# Nanobody substitutions against catechol-2,3-dioxygenase

The target is catechol-2,3-dioxygenase from Pseudomonadota.

Target sequence: MTPAIGHVALTVRDLPAMTAFYRDTLGLAPLGGDGETARLGAGGRTLLELRGDTAARPRDPRQAGLFHTAFLLPDRADLARWLRHAAENCVRLTGASDHGVSEAIYLDDPEGNGIEIYWDRPASEWQRDDDRIEMFTRRLDLDDLLSLADAPWQGAPEGSSVGHVHLQVGDLDRADGFFAGELALTRTFDGQGGAWYGWNGYHHHLAGNTWNSRGAGPRDPQMAGLAEVVIGDPRRAGQAITDPWGTRFRFV

Starting nanobody: DVQLQESGGGSVQAGGSLTLSCTASGLFIINSGMGWYRQAPGKERELIATIDIMSPPKYKDSVQGRFIITRDNTGDNTKSTVTLQMNRLKPEDTAVYYCNTEDLLKNTDTWGQGTRVTVSS

The predicted pose of the binder on its target:
Amino acid sequence: MTPAIGHVALTVRDLPAMTAFYRDTLGLAPLGGDGETARLGAGGRTLLELRGDTAARPRDPRQAGLFHTAFLLPDRADLARWLRHAAENCVRLTGASDHGVSEAIYLDDPEGNGIEIYWDRPASEWQRDDDRIEMFTRRLDLDDLLSLADAPWQGAPEGSSVGHVHLQVGDLDRADGFFAGELALTRTFDGQGGAWYGWNGYHHHLAGNTWNSRGAGPRDPQMAGLAEVVIGDPRRAGQAITDPWGTRFRFV
Amino acid sequence: DVQLQESGGGSVQAGGSLTLSCTASGLFIINSGMGWYRQAPGKERELIATIDIMSPPKYKDSVQGRFIITRDNTGDNTKSTVTLQMNRLKPEDTAVYYCNTEDLLKNTDTWGQGTRVTVSS
């Protein structure tokens, strides 16, 4: 069994607005909830849990926690259809990049949590050297991508997943000890102020950076944002562990 | 809009060091490349160093091992400072140095006004 990200849970200050955003902008289908929670996903699979807490402090972009939740679409045409949807609805993007292994589009949710939406090039095309997988940041040709948008966006299709989670941390050496040790991830790539990790040859299921959070200690437990990363790993089901900054990882 | 503020130029004797600084504001750090170019009198502007979030810094061969580019954020995703530490300077490094940032989403470049570096023999 290969471990993978199952879903993430976010503490949110405005549950109705955030639910509407992930439903309408991202196209995640509502899967249930109660007056204080909402689950959203694709093909009946939960990809995101929202936990309402109107008393939570606003997210502080300098503390450790979530940098991006990355939603993986099955095909390049799915990403193209989403991009057209975003353009037609005046969705504000924060970035778009070709990473070699993937093409990715970035935005923020209304409470400032980062989002990546992407598709992977075939794994046979990735440049590998032992456990290392080449990644870079280059301009994404948006006109070429849009040329594949041959149908309206109808929501995240079945087969969509949380491909990876990118965290901001206080120290990359301490993060490596936890990610490689406790999570048993393999480091697949090193960047400027960041490190990328994957299970079983995937380019990355987890990344950490210190771009805004260098030297940060444990995060404020009353702050909105990332509450939990849920990892699919039946061998560890029922376990939960916490990284040096208070980020909780639960296994199912 | 991206705004650039450059500093750190001046005159130095051959073998000396200088540090150039460029603060970019109004950019998204994950979606930006930053670098330094230079233009000597009568020459074309040439790229000397680049840095982005994911790739290792890249250098023109003539400065490899002598110049060090680093990038540091100032506490939010819209501001970045790039530093070029120039060591063992030679008279042929005399040029106007330009900071550049590229917005990968908008496919646009922003240029600094230029910082003069003079290296005397």
């Amino acid at each position: 069994m290969t471990p993978a990200i199952g879903h993430v849970a976010l503490t949110v200050r405005d549950l109705p607005a955030m639910t509407a955003f992930y439903r309408d902008t991202l196209g995640l289908a509502p899967l249930g909830g109660d007056g204080e929670t909402a689950r959203l996903g694709a093909g009946g699979r939960t990809l995101l849990e929202l936990r309402g807490d109107t008393a939570a402090r606003p997210r502080d972009p300098r503390q450790a926690g979530l940098f991006h939740t990355a939603f993986l679409l099955p095909d390049r045409a799915d990403l193209a259809r989403w991009l057209r949807h975003a353009a037609e609805n005046c969705v504000r993007l924060t970035g778009a990049s070709d990473h070699g292994v993937s093409e990715a589009i970035y935005l923020d949710d209304p409470e400032g949590n980062g989002i990546e939406i992407y598709w992977d090039r075939p794994a046979s095309e990735w440049q590998r050297d032992d456990d290392r997988i080449e990644m870079f940041t280059r301009r994404l040709d948006l006109d070429d991508l849009l040329s594949l948008a041959d149908a309206p966006w109808q929501g995240a299709p079945e087969g969509s997943s949380v491909g990876h989670v990118h965290l901001q941390v206080g120290d990359l050496d301490r993060a490596d000890g936890f990610f490689a040790g406790e999570l048993a991830l393999t480091r697949t790539f090193d960047g400027q102020g960041g490190a990328w990790y994957g299970w079983n040859g995937y380019h990355h299921h987890l990344a950490g950076n210190t771009w805004n959070s260098r030297g940060a200690g444990p995060r404020d437990p009353q702050m909105a944002g990332l509450a939990e990363v849920v990892i699919g790993d039946p061998r560890r089901a029922g376990q939960a562990i916490t990284d040096p900054w208070g980020t909780r990882f639960r296994f199912v | 809009d991206v705004q650039l503020q450059e500093s750190g130029g001046g005159s130095v004797q051959a073998g000396g060091s200088l540090t150039l600084s460029c603060t970019a504001s109004g950019l998204f750090i994950i979606n930006s490349g930053m670098g330094w170019y230079r233009q000597a009198p009568g020459k074309e502007r040439e790229l000397i160093a680049t840095i982005d979030i994911m790739s290792p810094p890249k250098y023109k061969d003539s400065v490899q091992g002598r110049f060090i580019i680093t990038r540091d954020n100032t506490g939010d995703n819209t501001k970045s400072t790039v530093t070029l530490q120039m060591n063992r300077l030679k008279p042929e490094d005399t040029a106007v140095y330009y900071c550049n940032t590229e917005d990968l989403l908008k496919n646009t470049d922003t240029w600094g006004q230029g910082t003069r570096v003079t290296v005397s023999s």

All structures and binding effects described here are inferred by computation, not observed in experiments.

## F28L + I51L + N107I

The nanobody's F28 (CDR1) rests on target T94, I51 (CDR2) lies against target Q192, and N107 (CDR3) hydrogen-bonds to target R139. What does F28L + I51L + N107I do?

Result: The combination is predicted to be strongly deleterious, so the starting design remains the current lead. No reliable binding pose emerges. Losing an aromatic ring or a polar side chain could matter, but the effects cannot be separated.

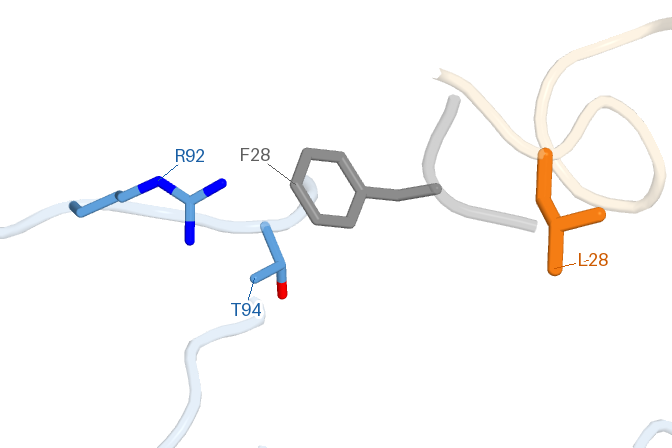
F28L near target R92 and T94, overlaid on the starting pose, with the old side chain gray, the new one orange and target residues blue. Each close-up shows one of several predicted models, with close polar atoms joined by dashes; some don't hold up in repeat predictions, and the text doesn't count them.

## I30V + M54Q + N107S

Binder I30 (CDR1) touches target Y106, M54 (CDR2) nestles among target H99, M135, F136, F189 and W196, and N107 bonds to target R139. How does I30V + M54Q + N107S fare?

Result: This design is predicted to be deleterious and is dropped. Its pose is uncertain. Polar glutamine may suit that largely hydrophobic pocket poorly, though the other substitutions could also contribute.

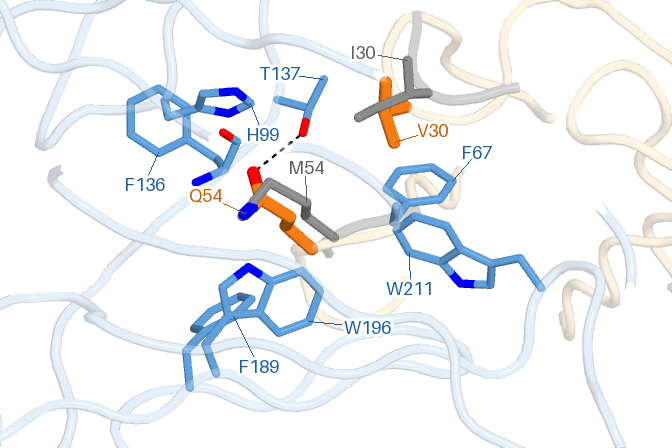
M54Q and I30V with target residues including F67, F136, F189 and W196.

## L105F

In CDR3, L105 lies against target L93 and G95. What happens with L105F?

Result: The substitution is predicted to be beneficial, giving a new lead. F105 keeps both contacts and adds target T94, A96 and L142. The broad ring probably covers this patch more fully, outweighing hydrogen bonds lost at binder N31 and N77.

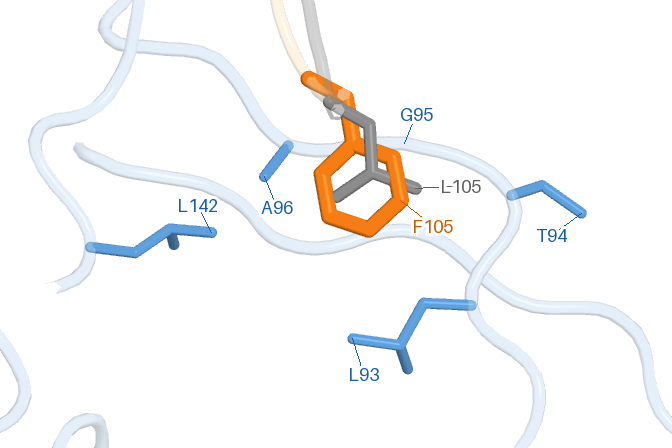
L105F with target L93, T94, G95, A96 and L142.

## I30F

In the current lead, I30 sits among target F67, Y106 and W211. What is the effect of I30F?

Result: A deleterious effect is predicted, and I30 stays. F30 loses target F67, while binder F28 loses target G95 and Y106. A rigid ring may fit awkwardly among these aromatics and displace its neighbor.

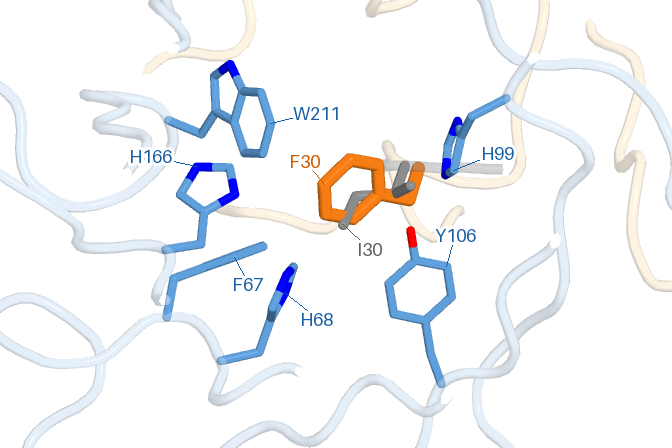
I30F with target residues including F67, Y106 and W211.

## F105S

Binder F105 covers target L93 through A96 and L142. How does F105S compare?

Result: Serine is predicted to be strongly deleterious, so F105 is kept. The design has no dependable pose. Together with the gain from leucine to phenylalanine, this suggests the patch needs a large nonpolar side chain.

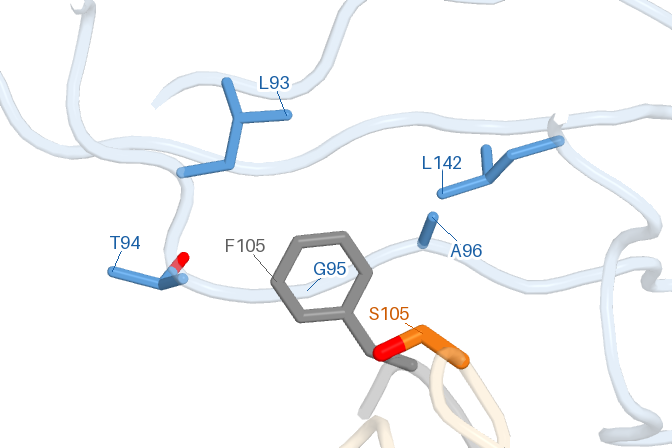
F105S with target L93 through A96 and L142.

## I29F

In CDR1, I29 leans on target W211. What follows from I29F?

Result: It is predicted to be deleterious and is discarded. F29 still touches target W211, but binder G75 loses its backbone hydrogen bond to that residue. The extra bulk may nudge the nearby framework loop away.

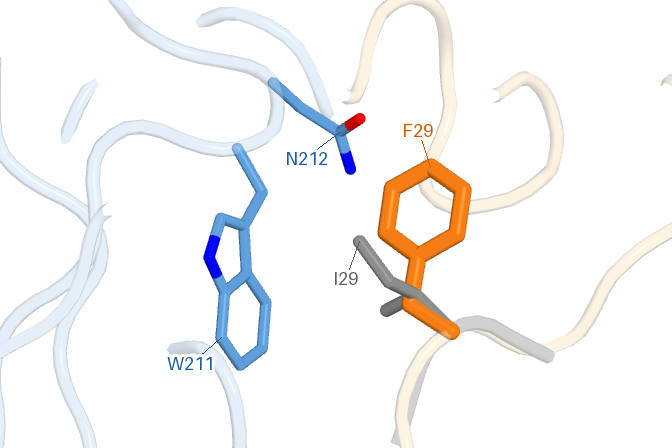
I29F beside target W211 and N212.

## D52T + P57I

In CDR2, D52 only grazes target T137 and Q192, and P57 hardly reaches target Q192. What does D52T + P57I bring?

Result: The pair is predicted to be strongly beneficial and joins the current lead. I57 rests against target Q192, while T52 remains peripheral. Binder I30 gains a backbone hydrogen bond to target T137, and binder N73 replaces G75 in bonding to target W211. Removing a charge or a proline's constraint may let the loops settle better, but neither substitution is isolated.

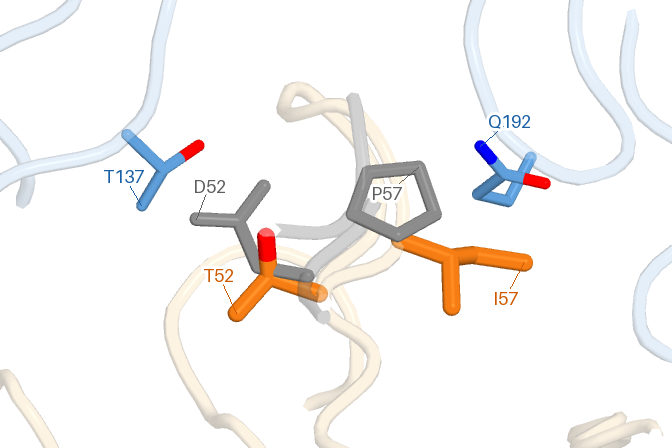
D52T and P57I with target T137 and Q192.

## M54F + I57P

Binder M54 contacts target M135, F136, F189 and W196, and I57 meets target Q192. What about M54F + I57P?

Result: The prediction is strongly deleterious, and the current lead stands. F54 keeps target W196 but trades its other partners for H99, T137 and W211, while P57 scarcely touches target Q192. The pocket may prefer a flexible chain, although restoring the proline could also explain the loss.

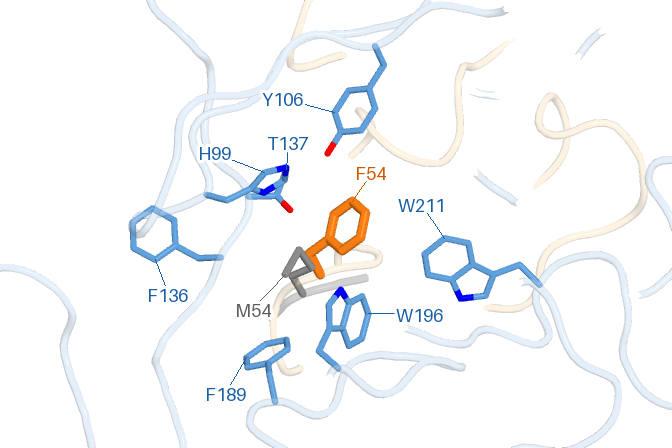
M54F with target residues including H99, F136, F189 and W196.

## I30M + S55N

Binder I30 touches target F67, Y106 and W211, with its backbone bonded to T137. In CDR2, S55 just brushes target Q192. How does I30M + S55N do?

Result: This design is predicted to be beneficial and takes the lead. M30 keeps all three aromatic contacts, and its backbone now bonds to target S97. N55 hydrogen-bonds to the backbone of target T137. Methionine's flexibility and asparagine's longer polar reach are both plausible contributors.

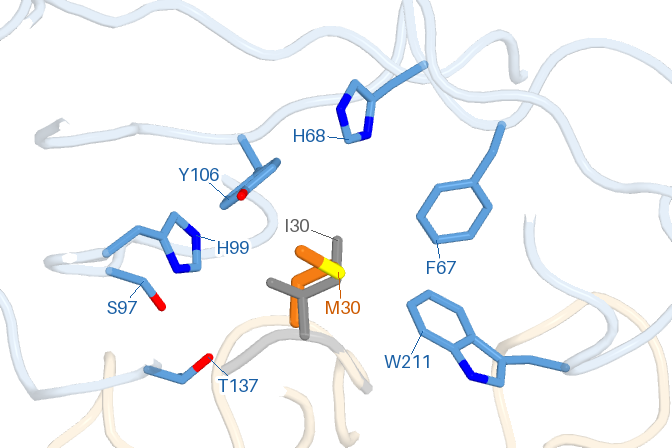
I30M with target residues including F67, S97, Y106 and W211.

## N31P

In CDR1, N31 lies against target G95. What does N31P change?

Result: Proline is predicted to be strongly deleterious and is not adopted. P31 only skims target T94 through S97 and T137. Binder M30 loses its bond to target S97, and binder F28 leaves target F67. Proline's constrained backbone probably distorts the loop along this strand.

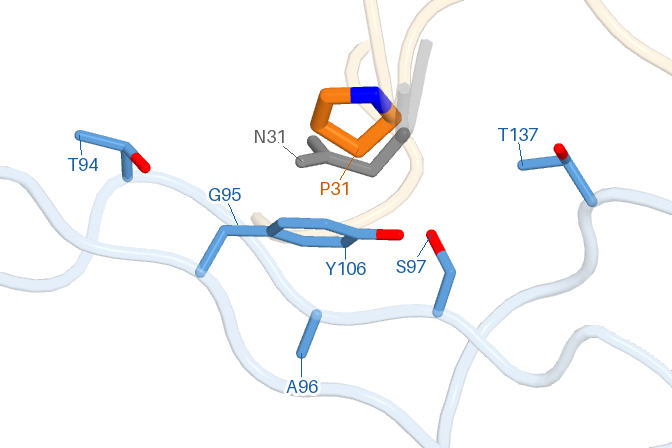
N31P with target T94 through S97, Y106 and T137.

## N31S + G33V + I53N

Binder N31 touches target G95, while G33 (CDR1) has no lasting target contact. I53 (CDR2) lies on target Q192 and W211, its backbone bonded to T137. What comes of N31S + G33V + I53N?

Result: Together they are predicted to be beneficial, and all three carry forward. S31 contacts target G95 and A96, while V33 still has no steady partner. N53 keeps target W211, hydrogen-bonds to T137 and pairs backbones with Q192, to which binder N55 also bonds. This richer polar network may explain the gain, though no single substitution can be credited.

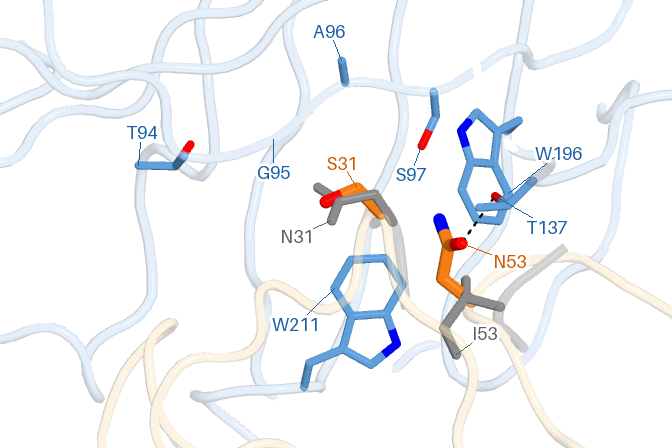
I53N and N31S with target residues including G95, A96, T137 and W211.

## I57L + F105Y

Binder I57 rests on target Q192, and F105 on target L93, G95, A96 and L142. How does I57L + F105Y perform?

Result: The pair is predicted to be deleterious, leaving the current lead unchanged. Y105 keeps the same partners, but L57 loses steady contact, and the hydrogen bonds around target Q192 rearrange. Leucine's different branching may be responsible, though a cost from tyrosine's hydroxyl cannot be excluded.

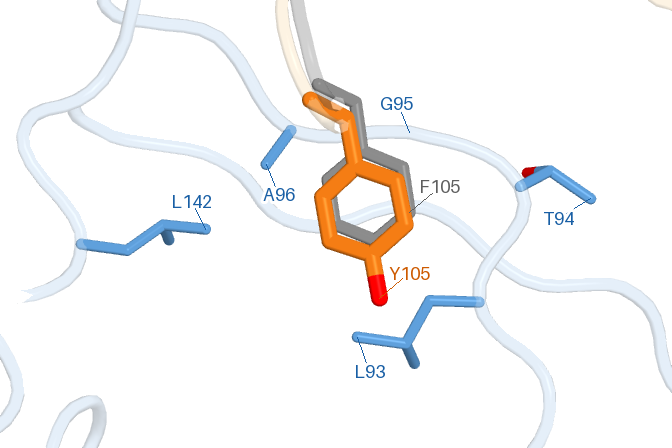
F105Y with target L93 through A96 and L142.

## I51L + T52P

Binder I51 contacts target Q192, and T52 lightly touches target T137 and Q192. What is the outcome of I51L + T52P?

Result: A strongly deleterious effect is predicted, so neither is kept. L51 still meets target Q192, which P52 merely grazes. In the framework, D72 loses its salt bridge to target R214, and N73 its hydrogen bonds to target W211 and N212. Either substitution might reshape CDR2 and shift the adjacent loop.

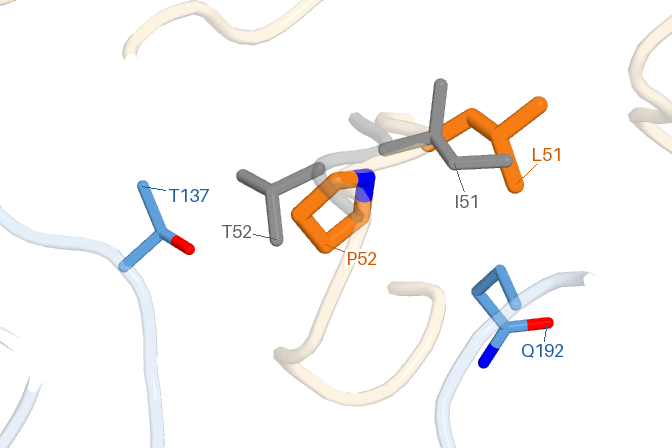
I51L and T52P with target T137 and Q192.

## I29P

Binder I29 still leans on target W211. What does I29P do?

Result: The substitution is predicted to be deleterious and is set aside. P29 keeps that contact, but binder N73 loses touch with target N212. As with phenylalanine here, the cost may lie in disturbing the framework loop.

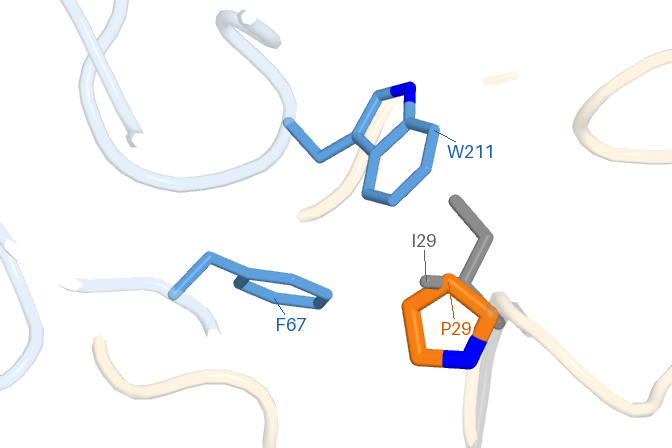
I29P with target F67 and W211.

## F28Y

Binder F28 now touches target F67, T94 and Y106. How does F28Y compare?

Result: Tyrosine is predicted to be neutral, and F28 stays. Y28 retains target T94 and Y106 but not F67. The preserved ring probably supplies most of the useful packing.

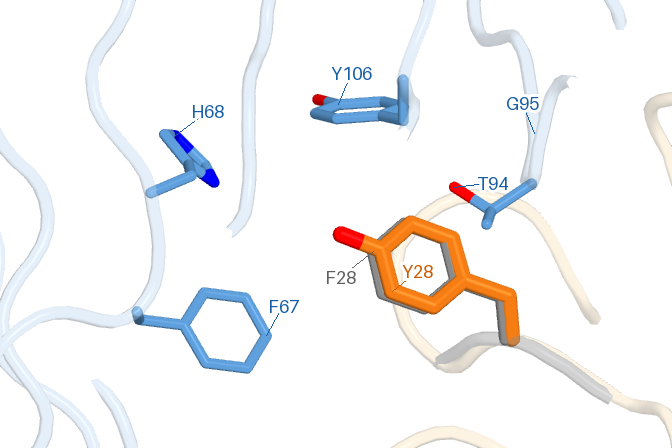
F28Y with target residues including F67, T94 and Y106.

## I29M

Binder I29 contacts target W211. What happens with I29M?

Result: This change is predicted to be neutral, so the current lead is retained. M29 also rests on target W211. Binder N73 and N77 lose hydrogen bonds to target N212, while binder G75 gains one. A flexible chain may let the framework loop find a comparable arrangement.

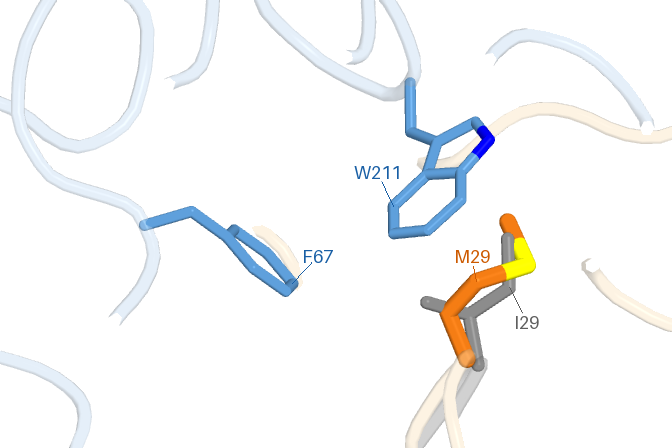
I29M with target F67 and W211.

## The resulting design

The best design carries I30M + N31S + G33V + D52T + I53N + S55N + P57I + L105F and is predicted to bind far better than the starting nanobody.

Final sequence: DVQLQESGGGSVQAGGSLTLSCTASGLFIMSSVMGWYRQAPGKERELIATITNMNPIKYKDSVQGRFIITRDNTGDNTKSTVTLQMNRLKPEDTAVYYCNTEDLFKNTDTWGQGTRVTVSS

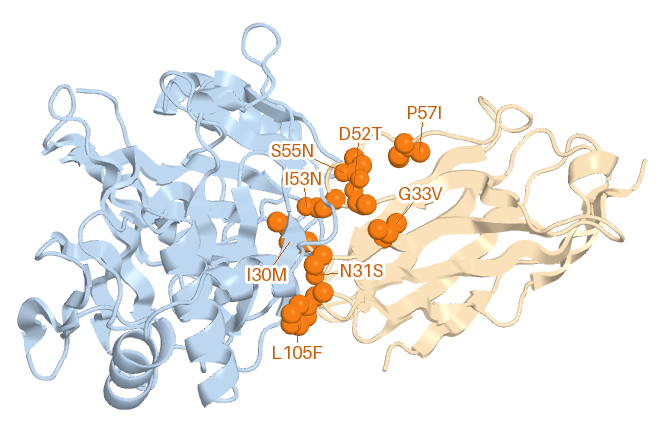
The final complex, with the target pale blue, the nanobody pale orange and substituted side chains as orange spheres.

## What does this target want from a binder?

The predictions favor nonpolar side chains at several binder positions: phenylalanine at 105 over target L93, G95, A96 and L142, an aromatic at 28 near target T94 and Y106, and isoleucine or methionine at 29 against target W211. The better designs also have methionine at 30 among target F67, Y106 and W211, and at 54 in the pocket around target F136, F189 and W196.

Near target T137 and Q192, they favor asparagines at binder 53 and 55, threonine at 52 and isoleucines at 51 and 57, though these positions were only changed in combinations. Binder D72, N73 and N77 add polar contacts along target W211, N212 and R214.

The predictions argue against serine at binder 105, phenylalanine at 29 or 30, and proline at 29 or 31. Proline at 52 or 57, leucine at 51 or 57, and glutamine or phenylalanine at 54 are also suspect, but that evidence comes only from combined substitutions.